# Mutations in a minibinder against a thioredoxin family protein

An arginine just after two closely spaced cysteines marks the binding site on the target, a thioredoxin family protein from Solirubrobacterales. Beyond it lie prolines, small hydrophobic residues and further arginines. All structures and binding changes described here are computed predictions, not experimental observations.

Target sequence: MTTTTPLTHTTTDRWTADVLEAETPVLVELGAAWCPPCRAIQPVLQRLDEEHSGLRVLTLDTDAETEIASRYGVLSLPTLLGFRDGVEVLRLVGARPYGRLASEIEPLVGA

Starting minibinder, 71 residues: DESFLDKLADPDDRQELMIAVANPESIEEFFRRYGLSAEQIVRALERYYPDFWADMVRRGEADRALRAINR

In silico complex, binder last:
């Protein structure tokens, strides 16, 4: 059975709990519904979340959560922010296929 | 004739196609690498990512992508 499980959304109100106080590394995709490359990488991100049990992958809608986009200086969508122990340690701009993304997140999950 | 699909046997190349169509700034490099016509690209999207492509059509985004492909 092949099912697509939507990624968990975070918000400004949940940011501290979901991202800054998370006990595992977190990768957050900052995007928007009008952003076609953001939609293109959703299955890539879903696979990443499913295949890395020590990583939590979240999404954030920058149209709804403008404070977070401003706080982190996000100028282009999608932008992927990686957090470890509440600290931004990874920033990837643009969509990319699974194999490239899995390699690029190694500093987030492997350190 | 579907022999052009051999160029997309690798799942990462299929994802590159989907990403390139979604982001016109990437499309020229994709065309240079694979040499697919706009018709072949649409057929590949319909085969491998039918829901994604249908959603782009529904949102009015397909015409912009097709124009970028045809340059």
């Amino acid at each position: 059975m092949t099912t697509t499980t939507p990624l968990t959304h975070t918000t400004t109100d949940r940011w501290t709990a979901d991202v800054l106080e998370a006990e595992t590394p977190v990768l957050v995709e900052l995007g928007a519904a009008w952003c076609p490359p953001c939609r293109a990488i959703q299955p890539v991100l879903q696979r990443l979340d499913e295949e890395h049990s020590g990583l939590r992958v979240l999404t954030l809608d920058t149209d709804a959560e403008t404070e977070i986009a401003s706080r982190y200086g996000v100028l282009s969508l999608p932008t992927l922010l990686g957090f470890r122990d509440g600290v931004e340690v990874l920033r990837l701009v643009g969509a990319r296929p699974y194999g490239r993304l899995a390699s690029e997140i190694e500093p987030l999950v492997g350190a | 004739d579907e022999s052009f699909l051999d160029k997309l046997a690798d799942p990462d190349d299929r994802q590159e196609l989907m990403i390139a169509v979604a982001n016109p700034e990437s499309i020229e490099e994709f065309f240079r690498r694979y040499g697919l016509s706009a018709e072949q690209i649409v057929r590949a999207l319909e085969r491998y990512y039918p829901d994604f492509w249908a959603d782009m059509v529904r949102r009015g985004e397909a015409d912009r992508a097709l124009r970028a492909i045809n340059r």

The binder's second helix lies across the site, setting Ile19 against target Ile41, Ala95, Arg96 and Pro97. Binder Phe52, Asp55, Arg59 and Glu61 gather around the landmark arginine, target Arg39. Each step is compared with the parent sequence, the best design up to that point.

## Lysine in place of Met18

The variant with lysine in place of Met18 is predicted to be strongly affinity-lowering. The methionine rests on target Ala40, whereas the variant cannot be placed reliably on the target. Lysine may bring a charge to this surface without making a compensating bond. Met18 stays.

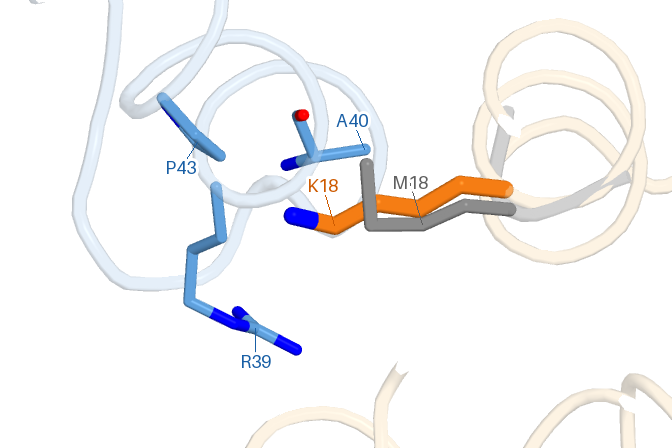
Lysine (orange) in place of Met18 (gray), overlaid on the parent's pose, with target Arg39, Ala40 and Pro43 (blue). Dashes in these pictures mark polar contacts in a single prediction; the text goes by what most predictions agree on, which may be fewer bonds.

## Phenylalanine in place of Glu61

The computed effect of phenylalanine in place of Glu61 is a large reduction in binding. The glutamate forms a salt bridge with target Arg39, and the variant has no dependable bound structure. A neutral ring presumably cannot substitute for that charge pair, and Glu61 is kept.

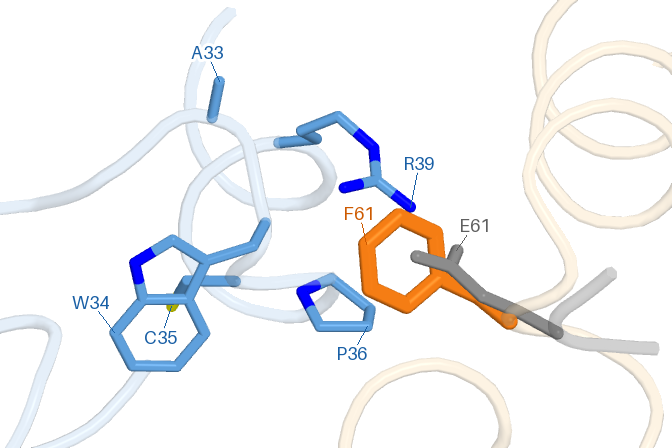
Phenylalanine in place of Glu61, overlaid on the parent's pose near target Trp34, Pro36 and Arg39.

## Glutamates in place of Pro11, Asp12 and Asn23

With glutamates in place of Pro11, Asp12 and Asn23, the binder is expected to gain affinity. Glu11 forms a salt bridge with target Arg47, where proline had no lasting contact. Glu12 keeps the contact with target Pro97 and adds a hydrogen bond to the Gly99 backbone, while Glu23 lies on target Pro37 as asparagine did. Added acids plausibly suit this arginine-rich site, although no mutation can be credited alone. All three enter the parent sequence.

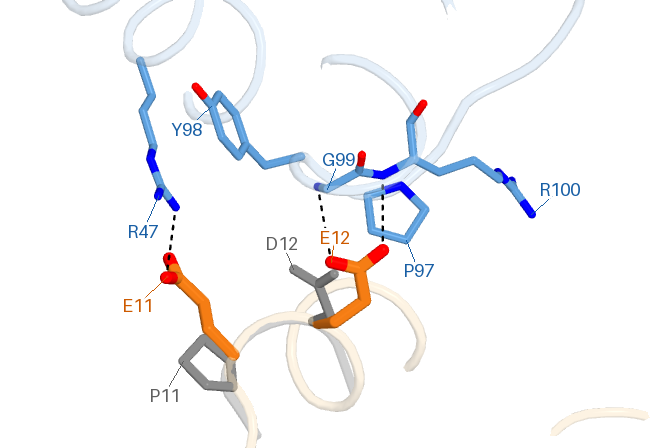
Glutamates in place of Pro11 and Asp12, with target Arg47 and Pro97 through Arg100.

## Leucine in place of Glu11, histidine in place of Phe52, aspartate in place of Arg59

Leucine in place of Glu11, histidine in place of Phe52 and aspartate in place of Arg59 are together modelled as sharply affinity-lowering. In the parent, Glu11 pairs with target Arg47, Phe52 covers target Arg39 and Ala40, and Arg59 bonds to the target's Ala33 backbone. The variant yields no trustworthy complex, so the loss cannot be apportioned. None is retained.

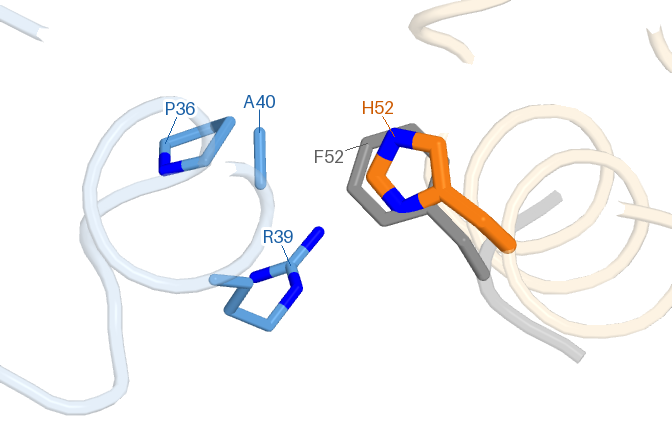
Histidine in place of Phe52, with target Pro36, Arg39 and Ala40.

## Arginine in place of Met18

The predicted effect of arginine in place of Met18 is an improvement in binding. Arginine preserves the contact with target Ala40, hydrogen-bonds to its backbone and reaches Pro43, while binder Ile19 regains contact with target Ile41. Since lysine fared badly, albeit in an earlier parent, the benefit probably comes from the reach and geometry of the guanidinium group more than from charge. Arg18 is carried forward.

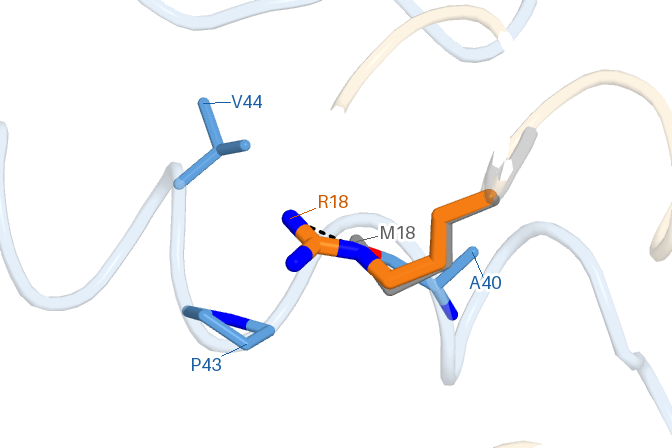
Arginine in place of Met18, with target Ala40, Pro43 and Val44.

## Tryptophan in place of Glu12

With tryptophan in place of Glu12, the binder is expected to lose much of its affinity. The glutamate touches target Pro97 and bonds to the Gly99 backbone, but the variant's placement is uncertain. A bulky indole, unable to accept that hydrogen bond, seems ill suited to this loop. Glu12 remains.

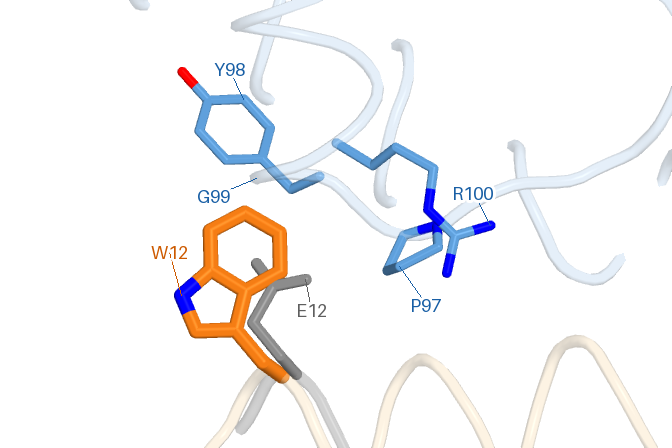
Tryptophan in place of Glu12, overlaid on the parent's pose beside target Pro97 through Arg100.

## Aspartate in place of Gln15

Aspartate in place of Gln15 is predicted to be affinity-enhancing. Like glutamine, it touches target Pro97 and bonds to the Tyr98 backbone, and it adds a contact with Val44. Binder Arg18 loses its packing against target Ala40, as does binder Phe52 against target Arg39. A short, charged acceptor may serve the backbone bond well enough to outweigh those losses. Asp15 joins the parent sequence.

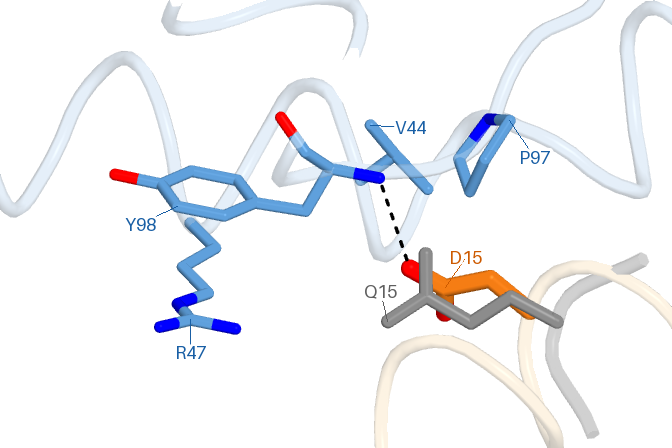
Aspartate in place of Gln15, with target Val44, Arg47, Pro97 and Tyr98.

## Leucine in place of Tyr49

The modelled effect of leucine in place of Tyr49 is roughly neutral. Neither residue engages the target steadily from this binder loop. The two packing contacts lost in the previous step return without evident benefit, and the parent is unchanged.

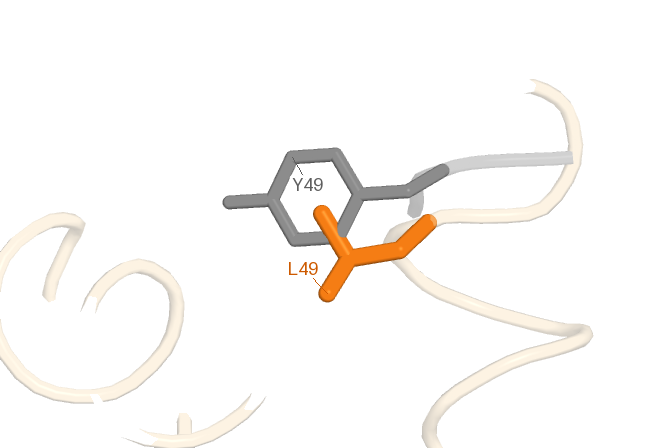
Leucine in place of Tyr49, with no target residue near enough to show.

## Leucine in place of Arg18

The variant with leucine in place of Arg18 is predicted to lose considerable affinity. Leucine touches target Ala40 but gives up the bond to its backbone and the contact with Pro43, although binder Phe52 recovers target Arg39. As with methionine, hydrophobic contact alone appears to be worth less than arginine's hydrogen bond and reach. Arg18 stays.

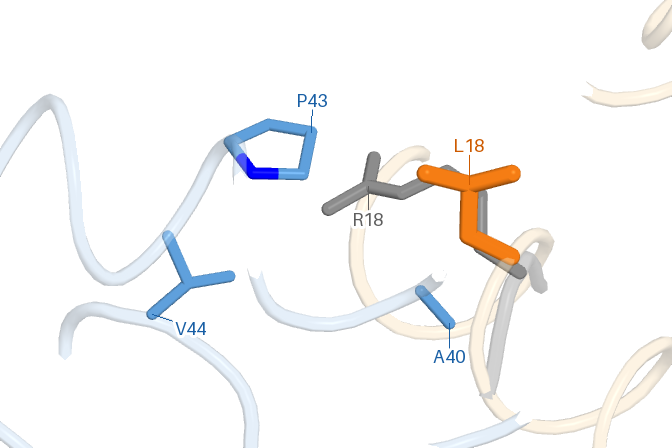
Leucine in place of Arg18, with target Ala40, Pro43 and Val44.

## Aspartate in place of Glu2

Aspartate in place of Glu2 is computed to be essentially affinity-preserving. The charge is conserved, and neither acid makes a persistent target contact from the binder's amino terminus. The mutation is not adopted.

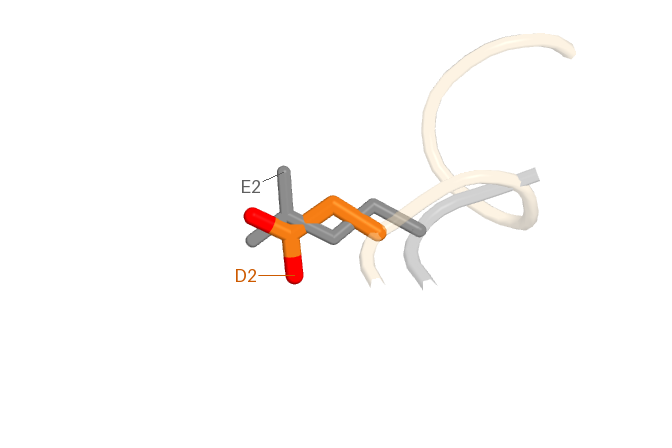
Aspartate in place of Glu2, with no target residue close enough to draw.

## Tyrosine in place of Asp15, glutamine in place of Glu23, leucine in place of Phe52

The predicted effect of tyrosine in place of Asp15, glutamine in place of Glu23 and leucine in place of Phe52 is a steep reduction in binding. In the parent, Asp15 meets target Val44, Pro97 and Tyr98, Glu23 meets target Pro37, and Phe52 meets target Ala40. No reliable arrangement emerges for the variant. Crowding by tyrosine is one possible cause, but the mutations are not separated, and all are dropped.

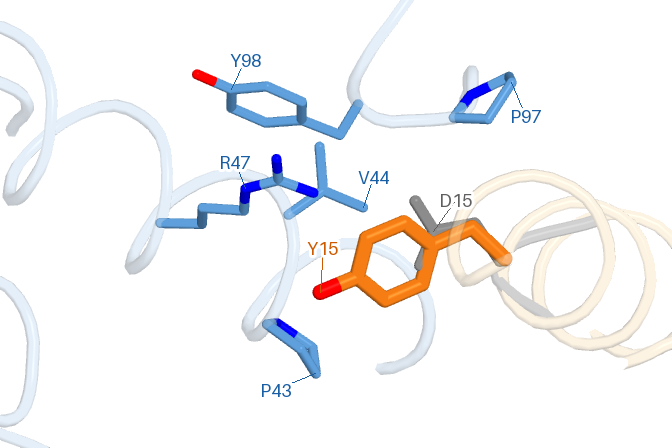
Tyrosine in place of Asp15, overlaid on the parent's pose near target Val44, Arg47, Pro97 and Tyr98.

## Aspartate in place of Glu12

With aspartate in place of Glu12, the binder is expected to keep about the parent's affinity. By now the glutamate bonds to the backbone of both target Gly99 and Arg100. Aspartate retains the Gly99 bond and the contact with target Pro97, which suggests that either acid suffices. The parent keeps Glu12.

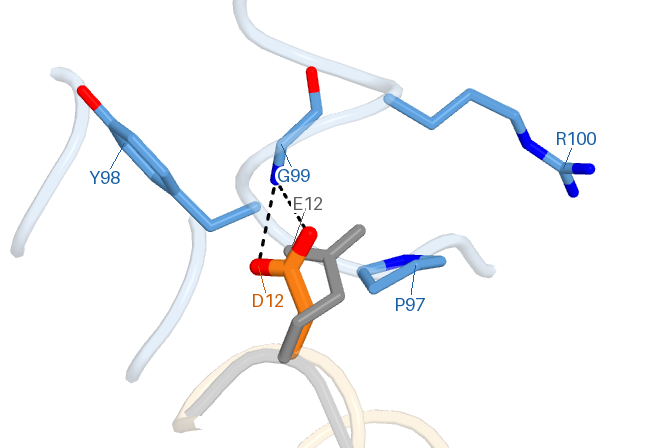
Aspartate in place of Glu12, with target Pro97 through Arg100.

## Glutamate in place of Ala9, lysine in place of Ser26, alanine in place of Phe31

Glutamate in place of Ala9, lysine in place of Ser26 and alanine in place of Phe31 are jointly predicted to be affinity-enhancing. None of the old residues contacts the target steadily, and of the new ones only Lys26 grazes it, at Ala95. Elsewhere, binder Glu12, Ile19 and Phe52 gain packing against target Gly99, Ala40 and Arg39 respectively, while binder Asp15 and Glu16 lose target Val44 and Pro97. The binder may settle slightly differently, but the contacts do not clearly explain the gain. All three are carried forward.

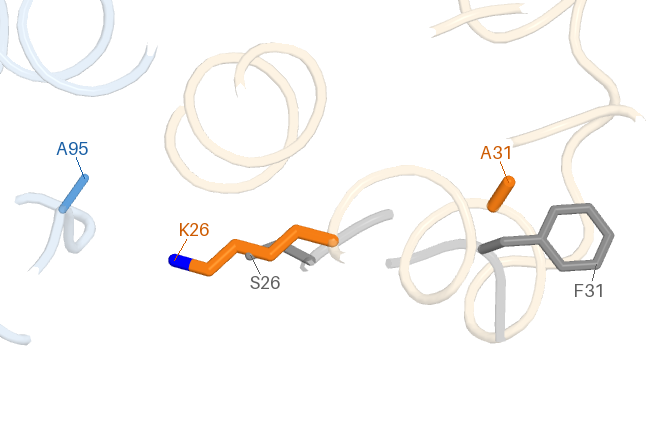
Lysine in place of Ser26 and alanine in place of Phe31, with target Ala95.

## Tryptophan in place of Glu11, serine in place of Glu12, glutamate in place of Phe52

The computed effect of tryptophan in place of Glu11, serine in place of Glu12 and glutamate in place of Phe52 is a large reduction in binding. The step removes the acids that hold target Arg47 and the Gly99 and Arg100 backbone, along with the ring lying on target Arg39 and Ala40. Any of these losses could explain why no convincing complex is found. The parent stands.

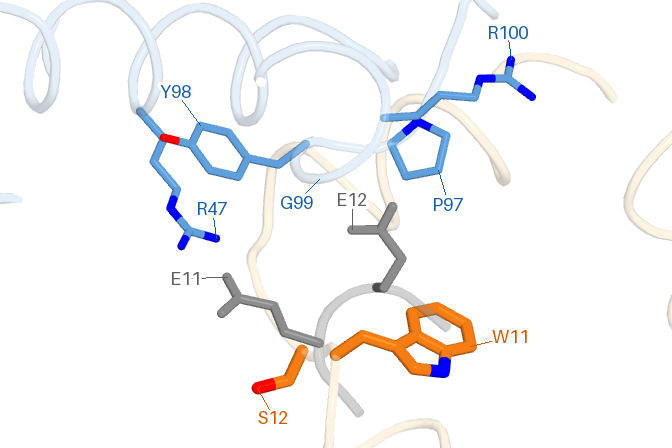
Tryptophan in place of Glu11 and serine in place of Glu12, overlaid on the parent's pose near target Arg47 and Pro97 through Arg100.

## Tyrosine in place of Glu12

The variant with tyrosine in place of Glu12 is expected to lose affinity. Tyrosine still leans on target Pro97 but makes neither backbone bond to Gly99 or Arg100. Taken with the tryptophan and aspartate results, this suggests that the loop prefers a carboxylate to an aromatic ring. Glu12 is retained.

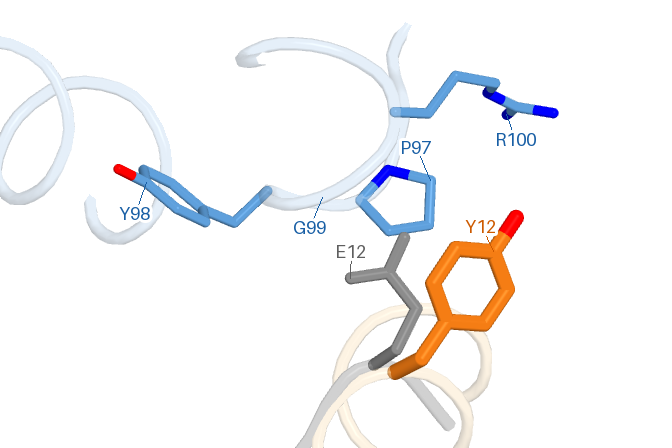
Tyrosine in place of Glu12, with target Pro97 through Arg100.

## Tryptophan in place of Arg59

Tryptophan in place of Arg59 is modelled as strongly affinity-lowering. The indole lies against target Ala33, Trp34 and Arg39 and removes a close approach of like charges. However, the hydrogen bond to the Ala33 backbone disappears, as does the salt bridge from binder Asp55 to target Arg39. These polar links apparently matter more than the added packing, and Arg59 stays.

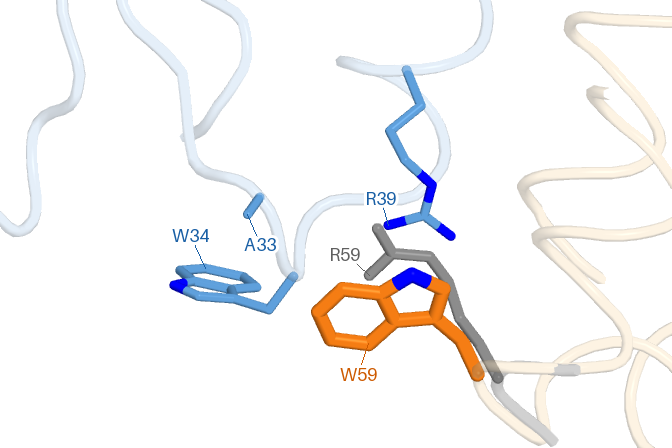
Tryptophan in place of Arg59, with target Ala33, Trp34 and Arg39.

## The resulting design and the target's preferences

The best design is the parent sequence established when Glu9, Lys26 and Ala31 join Glu11, Glu12, Asp15, Arg18 and Glu23. It is predicted to bind far better than the starting minibinder, and its interface is modelled with confidence.

Final sequence: DESFLDKLEDEEDRDELRIAVAEPEKIEEFARRYGLSAEQIVRALERYYPDFWADMVRRGEADRALRAINR

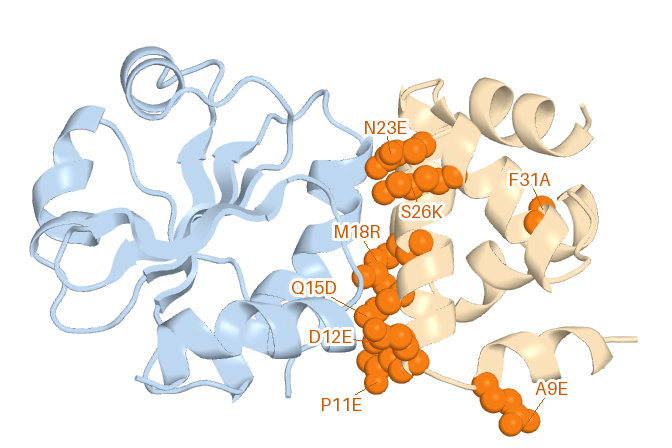
The final complex, with the target pale blue, the binder pale orange and side chains that differ from the start as orange spheres.

The predictions favor a binder helix that begins with acids: Glu11 facing target Arg47, either acid at position 12 for the target backbone around Gly99, and aspartate at 15 for the backbone of target Tyr98. At binder position 18 they favor arginine, which bonds to the target's Ala40 backbone. Binder Ile19 and Ala22, neither of them varied, supply hydrophobic contact in the middle of the site, with Glu23 alongside on target Pro37.

Around target Arg39, the favored arrangement keeps binder Asp55 and Glu61 as salt-bridge partners, Arg59 for its bond to target Ala33, and the ring of Phe52, though Phe52 is only ever changed in combination. The predictions disfavor aromatic side chains at binder positions 12, 59 and 61, and lysine or leucine at 18. On this target, trading a backbone hydrogen bond or a salt bridge for hydrophobic bulk is consistently predicted to weaken binding.